# Nanobody substitutions against a 5'-deoxynucleotidase

The target is the 5'-deoxynucleotidase of Bittarella massiliensis: MSGEVISPRQILDYLSLGEKLKCATRHCFTTSGRQESVAEHSFQLGLLCMLLWDSCPGVEMERVLQMCILHDMGEAFTGDIPTFLKTDGQRAVEDGAVDAMVDALPPALGARWRELYREMEQQCTPESRLYKGLDKIEALIQHNFSDISTWIPLEYQLNLHYADKECAPFPALTALRELVREETVAKIEAEKALDPGIVRPVYER

The starting nanobody, numbered sequentially along its chain: QVQLVESGGGLVQPGRSLRLSCAASGYDFSDDLAAWYRQAPGKQRELVASISYGGTAAYADSVKGRFTISRDNGKNTVYLQMNSLKPEDTAVYYCNVDYESYWGQGTQVTVSS

The two are predicted to dock like this:
Amino acid sequence: MSGEVISPRQILDYLSLGEKLKCATRHCFTTSGRQESVAEHSFQLGLLCMLLWDSCPGVEMERVLQMCILHDMGEAFTGDIPTFLKTDGQRAVEDGAVDAMVDALPPALGARWRELYREMEQQCTPESRLYKGLDKIEALIQHNFSDISTWIPLEYQLNLHYADKECAPFPALTALRELVREETVAKIEAEKALDPGIVRPVYER
Amino acid sequence: QVQLVESGGGLVQPGRSLRLSCAASGYDFSDDLAAWYRQAPGKQRELVASISYGGTAAYADSVKGRFTISRDNGKNTVYLQMNSLKPEDTAVYYCNVDYESYWGQGTQVTVSS
Repeated sequence: MSGEVISPRQILDYLSLGEKLKCATRHCFTTSGRQESVAEHSFQLGLLCMLLWDSCPGVEMERVLQMCILHDMGEAFTGDIPTFLKTDGQRAVEDGAVDAMVDALPPALGARWRELYREMEQQCTPESRLYKGLDKIEALIQHNFSDISTWIPLEYQLNLHYADKECAPFPALTALRELVREETVAKIEAEKALDPGIVRPVYER
Repeated sequence: QVQLVESGGGLVQPGRSLRLSCAASGYDFSDDLAAWYRQAPGKQRELVASISYGGTAAYADSVKGRFTISRDNGKNTVYLQMNSLKPEDTAVYYCNVDYESYWGQGTQVTVSS
């Protein structure tokens, strides 16, 4: 009769995807030494978005916040589509799992989520471009928070240039990116000062 | 759409060489770090080599001196020259651009007699 409003059962099913994001770990580490979860990364994106609320003229920050919350829902799918998202005869391709998730929502809600995912994929709006910049710079900020002993060799080079392209269109984000870069350099140099014989990849400023 | 296509894998005897290529389309990676990862059966994916936009390379200890990563930004392609191959190099090799943003589908390298 009415598939127009999300049911309590559907809410619990979708929150179970959020639970999987709490269980999914990222490469980055917290200051306590444990691996950061995907859910924690998404929270930090939202917080960063809210701190920048008045710093991005012409950008609809409510839309960016929605992107930040939703962007990593695909990480809930670790090789299989959850049973409640399967369609008859469909085999989940990992790339299509997000489409299936959105298609199972009530029509009005699903249409809004589908448009957000399309926008994030296309990168043709200021909102989607800002979201991507936030996503990338947050990873660098988290690496700077972590103990440098958790870094892999790639990160000594990556952390100095990653996100530069995505931050460049937004003056406030560019200013933040430069401070993050300075702290990355300071972190690398502090390691060297404490252990002058340490061998690490050459970094490029 | 962004697409990374690896090629150059195969079955070779120990001590031989292979050259992997990764061609990108739909995305210009000239300003990005590129990398090769590998994953052996039952193991976690591991970094093999990375190359910065400026051409500075870094290598996993297990491949230093045997593998060389290079890039040709004009062809939007990154390479992995693998010399003196060992059975423990057997894995699916994945191309990666822009950290975790873009991944290829992988190419199998098998080193066996």

All structures and binding effects described here are computed predictions, not measurements.

## Step 1: Glu31 and Ser56

With glutamate in place of Asp31 and serine in place of Thr56, predicted binding is essentially unchanged. In CDR1, Asp31 rests against the target's Lys165, whereas glutamate finds no steady partner. In CDR2, serine loses threonine's packing against the target's Glu204 but keeps the hydrogen bonds to Glu204 and, through the backbone, Gln157. The starting design remains the template, the best design so far, on which the next step builds.

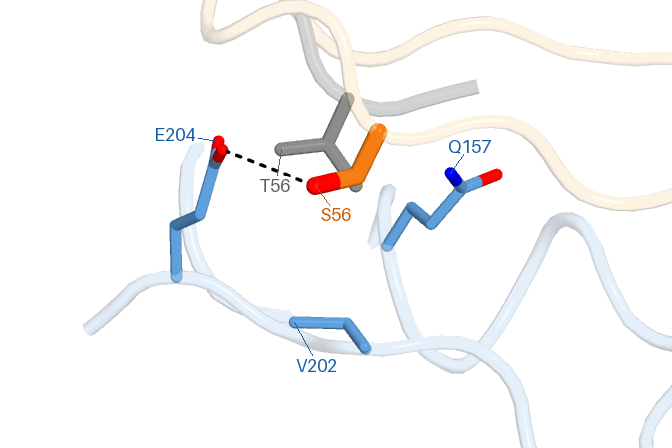
Serine (orange, new) in place of Thr56 (gray, old), with the target's Gln157, Val202 and Glu204 in blue. The close-ups each come from a single predicted structure, whose polar contacts are dashed; only those that persist from model to model count as bonds in the text.

## Step 2: Phe50, Arg52 and Lys101

Phenylalanine in place of Ser50, arginine in place of Ser52 and lysine in place of Ser101 make predicted binding much weaker. The CDR2 serines 50 and 52 hydrogen-bond to the target's Gln157 and Glu204 respectively, while Ser101 in CDR3 only grazes the target. Larger side chains may crowd the interface, but the variant cannot be placed reliably, and the template stays.

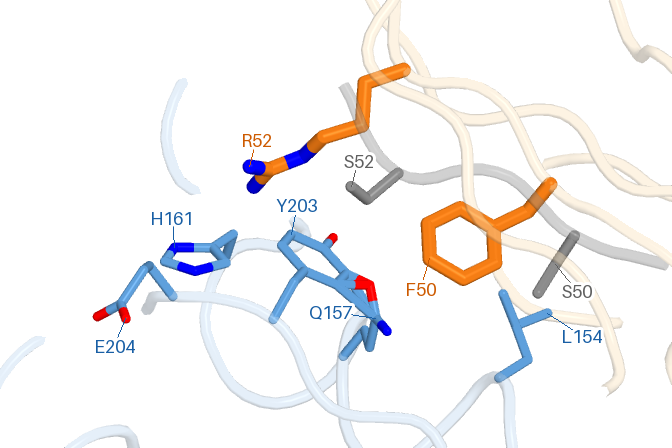
Phenylalanine and arginine in place of Ser50 and Ser52, near the target's Gln157 and Glu204.

## Step 3: Leu27

Leucine in place of Tyr27 is disfavored by the calculation and is dropped. This CDR1 tyrosine hydrogen-bonds to the target's Lys165. The variant's position is uncertain, but leucine's side chain has no polar group, which plausibly explains the loss.

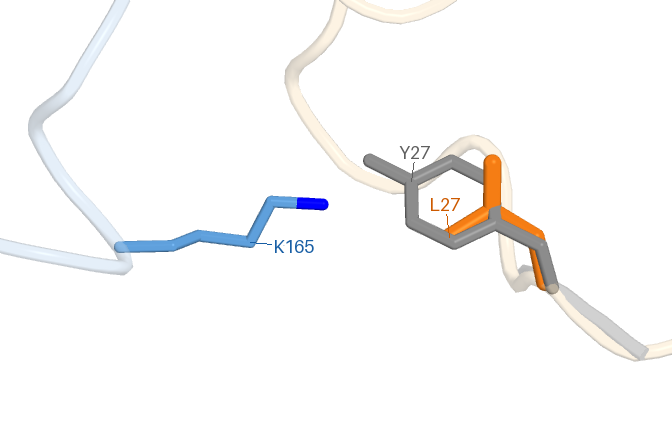
Leucine in place of Tyr27, overlaid on the earlier pose beside the target's Lys165.

## Step 4: Ile33 and Ala50

For isoleucine in place of Leu33 and alanine in place of Ser50, the predicted effect is negative. Leu33, in CDR1, lies against the target's helical residues Leu154, Gln157 and Leu158. Isoleucine branches closer to the backbone, and alanine lacks the hydroxyl that bonds to Gln157. Either could matter; no dependable pose emerges, and neither is kept.

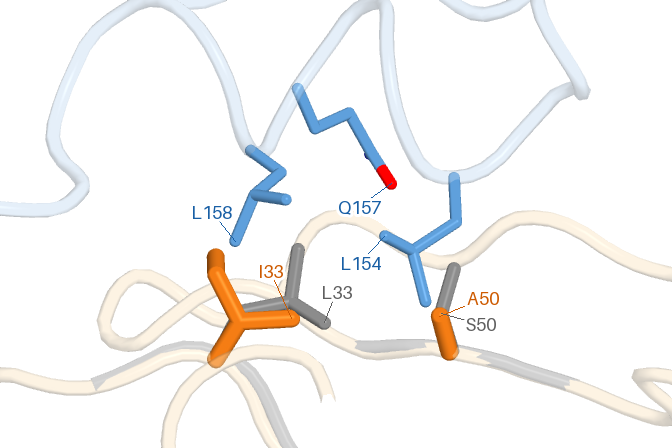
Isoleucine and alanine in place of Leu33 and Ser50, overlaid on the earlier pose by the target's Leu154, Gln157 and Leu158.

## Step 5: Arg32, Ser33 and Gly99

Arginine in place of Asp32, serine in place of Leu33 and glycine in place of Tyr99 send computed binding sharply down. Asp32 forms a salt bridge with the target's Lys165. Tyr99, in CDR3, covers the target's Leu154, Leu158 and Tyr162 and hydrogen-bonds to Glu155. The discarded variant has no clear placement, perhaps because it both reverses a charge and strips away hydrophobic surface.

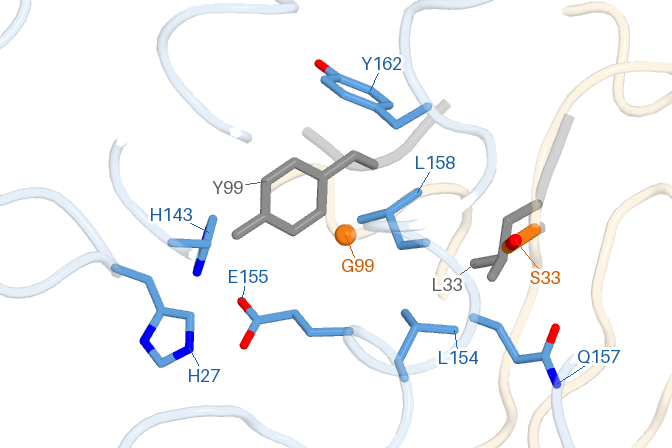
Glycine and serine in place of Tyr99 and Leu33, near the target's Leu154, Leu158 and Tyr162.

## Step 6: Ser98, Trp99 and Asn101

A design with serine in place of Asp98, tryptophan in place of Tyr99 and asparagine in place of Ser101 is expected to be a far weaker binder. Asp98, in CDR3, pairs with the target's Lys136 and touches Tyr162, though it also sits near the like-charged Glu166. Serine cannot form that salt bridge, and tryptophan may be too large. The modelled complex is too uncertain to say, and the template stands.

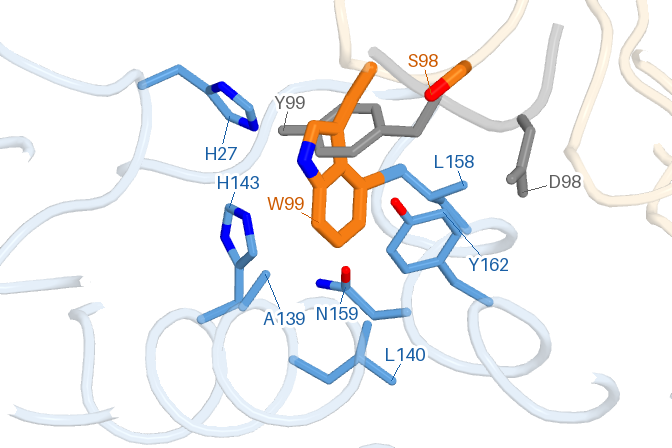
Tryptophan and serine in place of Tyr99 and Asp98, near the target's His143, Leu158 and Tyr162.

## Step 7: Val99

Valine in place of Tyr99 is strongly disfavored by the calculation and is set aside. Without a trustworthy pose the reason is an inference, but valine seems too short to span the target's Leu154, Leu158 and Tyr162. Being hydrophobic is apparently not enough here.

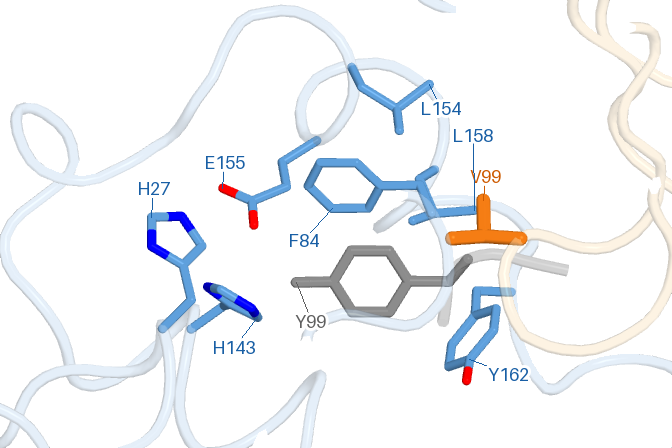
Valine in place of Tyr99, near the target's Leu154, Leu158 and Tyr162.

## Step 8: Gly32, Arg33 and Ile35

Predicted binding is much weaker with glycine in place of Asp32, arginine in place of Leu33 and isoleucine in place of Ala35. These CDR1 substitutions remove the partner of the target's Lys165, put a charge where leucine meets leucines, and enlarge a residue that just brushes the target's Leu154. Any of these could contribute. The binding geometry is unresolved, and none is retained.

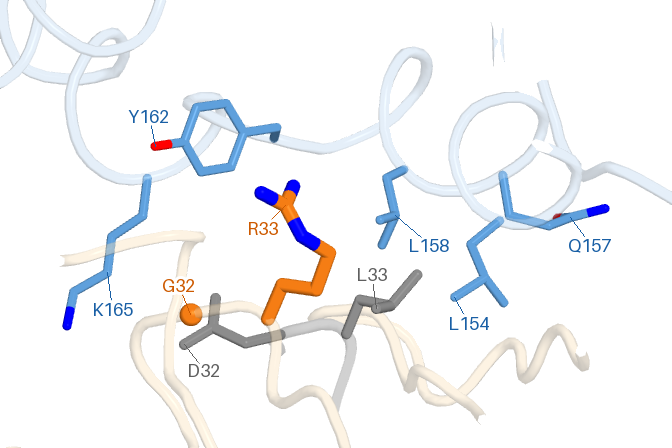
Arginine and glycine in place of Leu33 and Asp32, near the target's Leu154, Leu158 and Lys165.

## Step 9: Ser56 and Leu58

With serine in place of Thr56 and leucine in place of Ala58, computed binding goes up. Ala58, in CDR2, touches only the target's Pro201; leucine also reaches Pro153, Leu154 and Gln157. Ser56 keeps its hydrogen bonds, and the binder's Tyr53 gains one to the target's His161. Leucine's wider hydrophobic contact is a likely contributor, although it is never tested alone. Both substitutions enter the template.

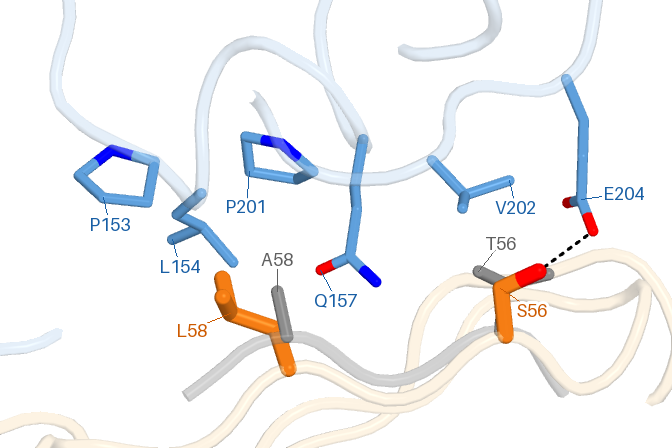
Serine and leucine in place of Thr56 and Ala58, with the target's Pro153, Leu154, Gln157, Pro201 and Glu204.

## Step 10: Thr57

Threonine in place of Ala57 has a positive predicted effect and joins the template. Both residues only skim the target's Gln157, so direct contacts do not explain the gain. The binder's Gly54 acquires a backbone hydrogen bond to the target's Glu204, suggesting a subtle adjustment of CDR2.

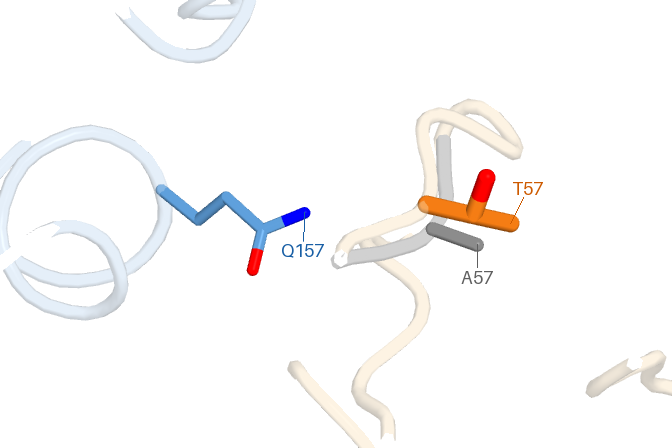
Threonine in place of Ala57, beside the target's Gln157.

## Step 11: Asp100

Aspartate in place of Glu100 leaves computed binding about level. In CDR3, glutamate touches and hydrogen-bonds to the target's Thr83. The shorter aspartate still touches Thr83 but now contacts and hydrogen-bonds to the target's Tyr162. It looks like an even trade, and the template keeps Glu100.

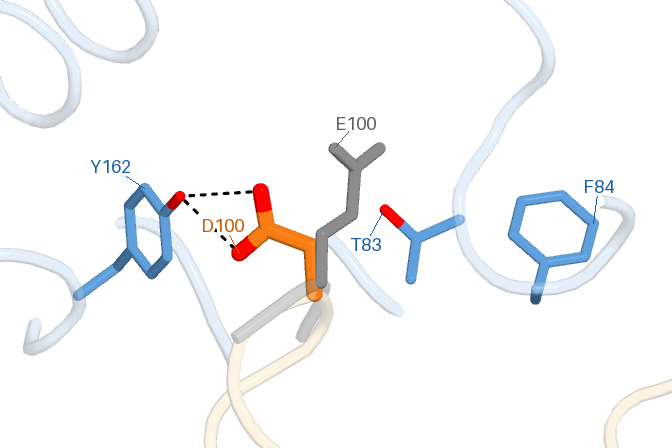
Aspartate in place of Glu100, with the target's Thr83, Phe84 and Tyr162.

## Step 12: Asn52, Phe99 and Pro100

The predicted effect of asparagine in place of Ser52, phenylalanine in place of Tyr99 and proline in place of Glu100 is strongly negative. Asparagine may disturb the bond to the target's Glu204, phenylalanine lacks tyrosine's hydroxyl, and proline restricts CDR3 while removing the side chain that bonds to the target's Thr83. No convincing pose helps separate these effects, and all three are dropped.

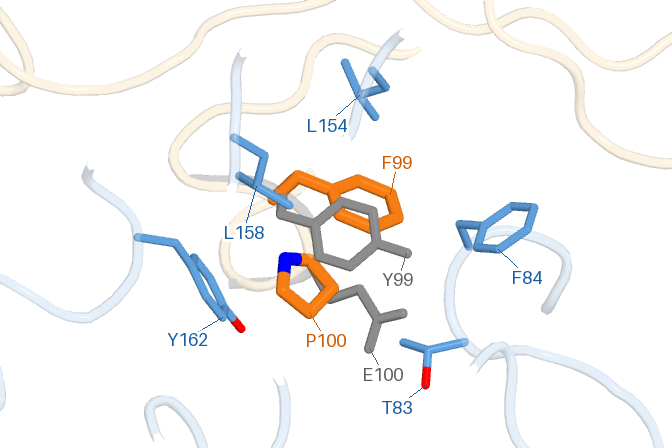
Phenylalanine and proline in place of Tyr99 and Glu100, overlaid on the earlier pose near the target's Thr83, Leu158 and Tyr162.

## Step 13: Ile33

Isoleucine in place of Leu33, this time alone, makes predicted binding far weaker, so leucine stays. The variant's placement is uncertain. Since these side chains are isomers, the fit against the target's Leu154, Gln157 and Leu158 probably depends on shape.

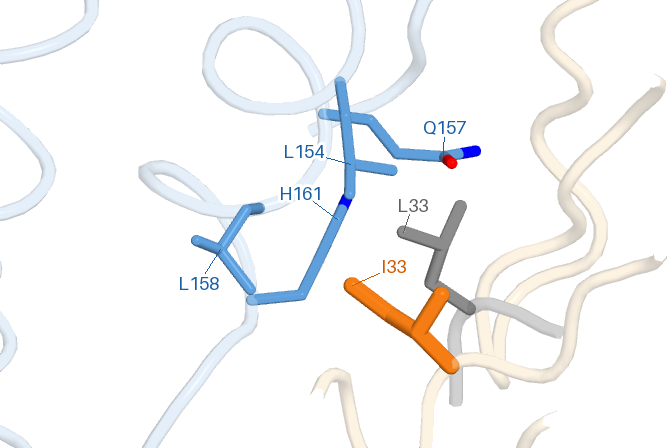
Isoleucine in place of Leu33, near the target's Leu154, Gln157 and Leu158.

## Step 14: Phe27 and Pro56

Computed binding drops steeply with phenylalanine in place of Tyr27 and proline in place of Ser56. Phenylalanine lacks the hydroxyl for bonding to the target's Lys165. Proline has neither a hydroxyl nor a backbone NH, which may disrupt the bonds to the target's Gln157 and Glu204. The pair yields no reliable complex and is not kept.

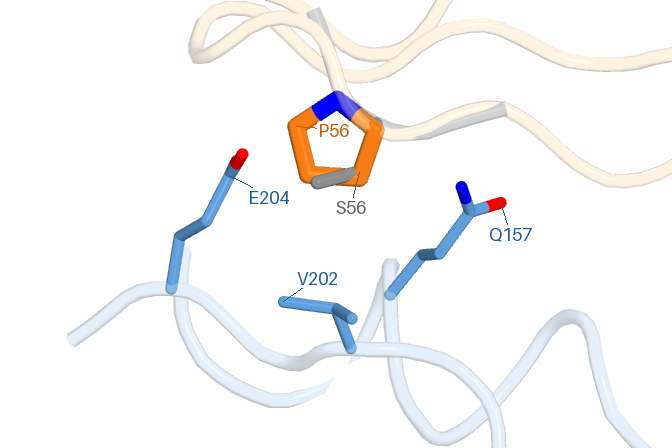
Proline in place of Ser56, overlaid on the earlier pose by the target's Gln157, Val202 and Glu204.

## Step 15: Arg56 and Arg99

Arginine in place of Ser56 and arginine in place of Tyr99 are together heavily disfavored by the calculation. Arg56 could in principle pair with the target's Glu204, but Arg99 brings a charge to the hydrophobic patch around the target's Leu154 and Leu158. With the pose in doubt, the cause remains open, and the template is unchanged.

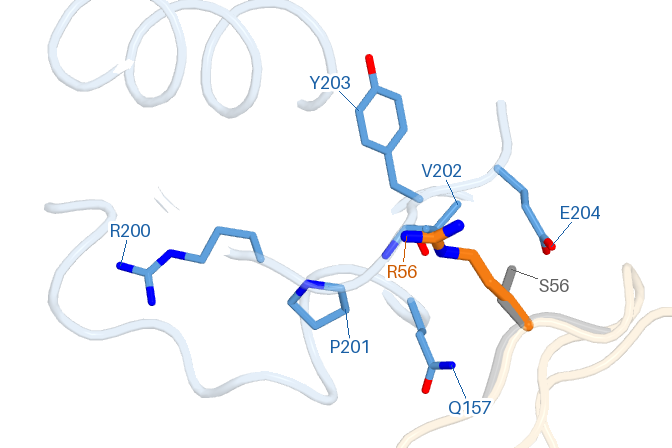
Arginine in place of Ser56, overlaid on the earlier pose near the target's Gln157, Val202 and Glu204.

## Step 16: Phe50 and Ser100

With phenylalanine in place of Ser50 and serine in place of Glu100, the nanobody is expected to be a much weaker binder. Phenylalanine cannot keep the hydrogen bond to the target's Gln157, and serine may fall short of the target's Thr83. No firm placement emerges, and neither is adopted. Every variant lacking Ser50 scores as a weaker predicted binder, though each carries other changes.

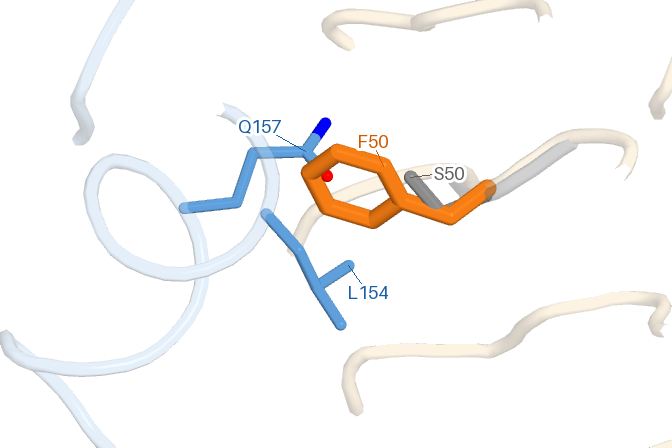
Phenylalanine in place of Ser50, overlaid on the earlier pose beside the target's Leu154 and Gln157.

## Step 17: Arg27, Ala52 and Ser53

Arginine in place of Tyr27, alanine in place of Ser52 and serine in place of Tyr53 make predicted binding stronger. Arg27 trades the hydrogen bond to the target's Lys165 for a salt bridge with Glu166, while lying against Lys165 despite their like charges. In CDR2, Ala52 gives up the bond to the target's Glu204. Ser53 loses tyrosine's packing on the target's His161 and Glu204 and its bonds to His161 and the Arg205 backbone. The salt bridge may outweigh these losses, but no substitution is isolated. All three are kept.

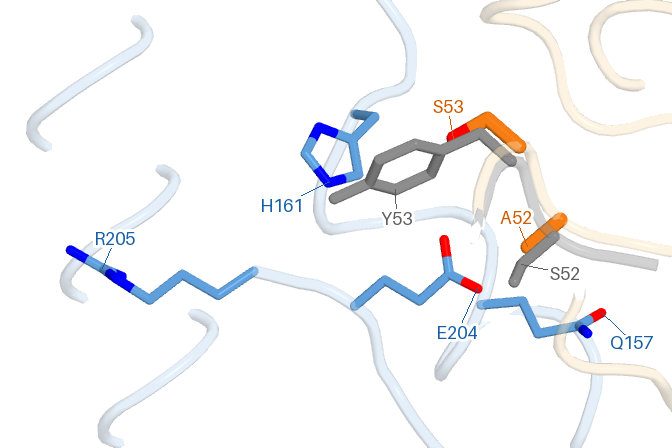
Serine and alanine in place of Tyr53 and Ser52, with the target's Gln157, His161, Glu204 and Arg205.

## What this target wants from a binder

The best design carries Arg27, Ala52, Ser53, Ser56, Thr57 and Leu58: QVQLVESGGGLVQPGRSLRLSCAASGRDFSDDLAAWYRQAPGKQRELVASIASGGSTLYADSVKGRFTISRDNGKNTVYLQMNSLKPEDTAVYYCNVDYESYWGQGTQVTVSS

Its predicted binding is much stronger than the starting design's, with moderate confidence in the modelled interface.

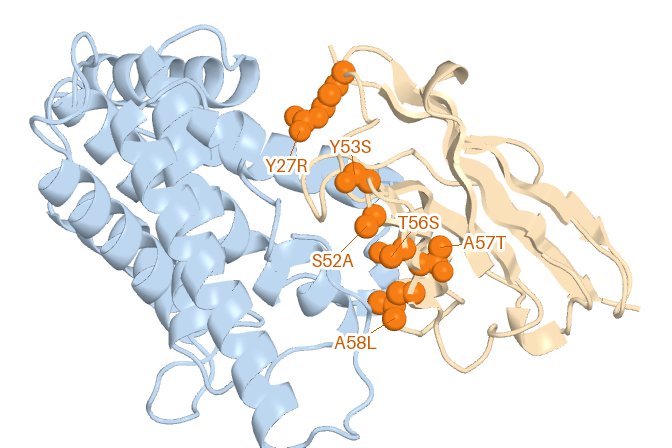
The final complex, with the target pale blue, the binder pale orange and side chains that differ from the start as orange spheres.

The predictions favor well-fitted hydrophobic cover for the target's Pro153, Leu154, Leu158 and Tyr162, supplied by the binder's Leu33, Leu58, Tyr99 and framework Leu47. Around it, they favor complementary charges: the binder's Asp32, Asp98 and Arg27 pair with the target's Lys165, Lys136 and Glu166 respectively. In CDR2, serines at 50 and 56 and the backbone of residues 54 to 56 hydrogen-bond to the target's Gln157 and Glu204. Threonine is favored at binder position 57, and either acidic residue serves at 100.

The calculations argue most directly against isoleucine at binder position 33, valine at 99 and leucine at 27. Bulk at 50, proline at 56 or 100, and loss of the acids at 32 or 98 also look unfavorable, though that evidence comes only from combined substitutions.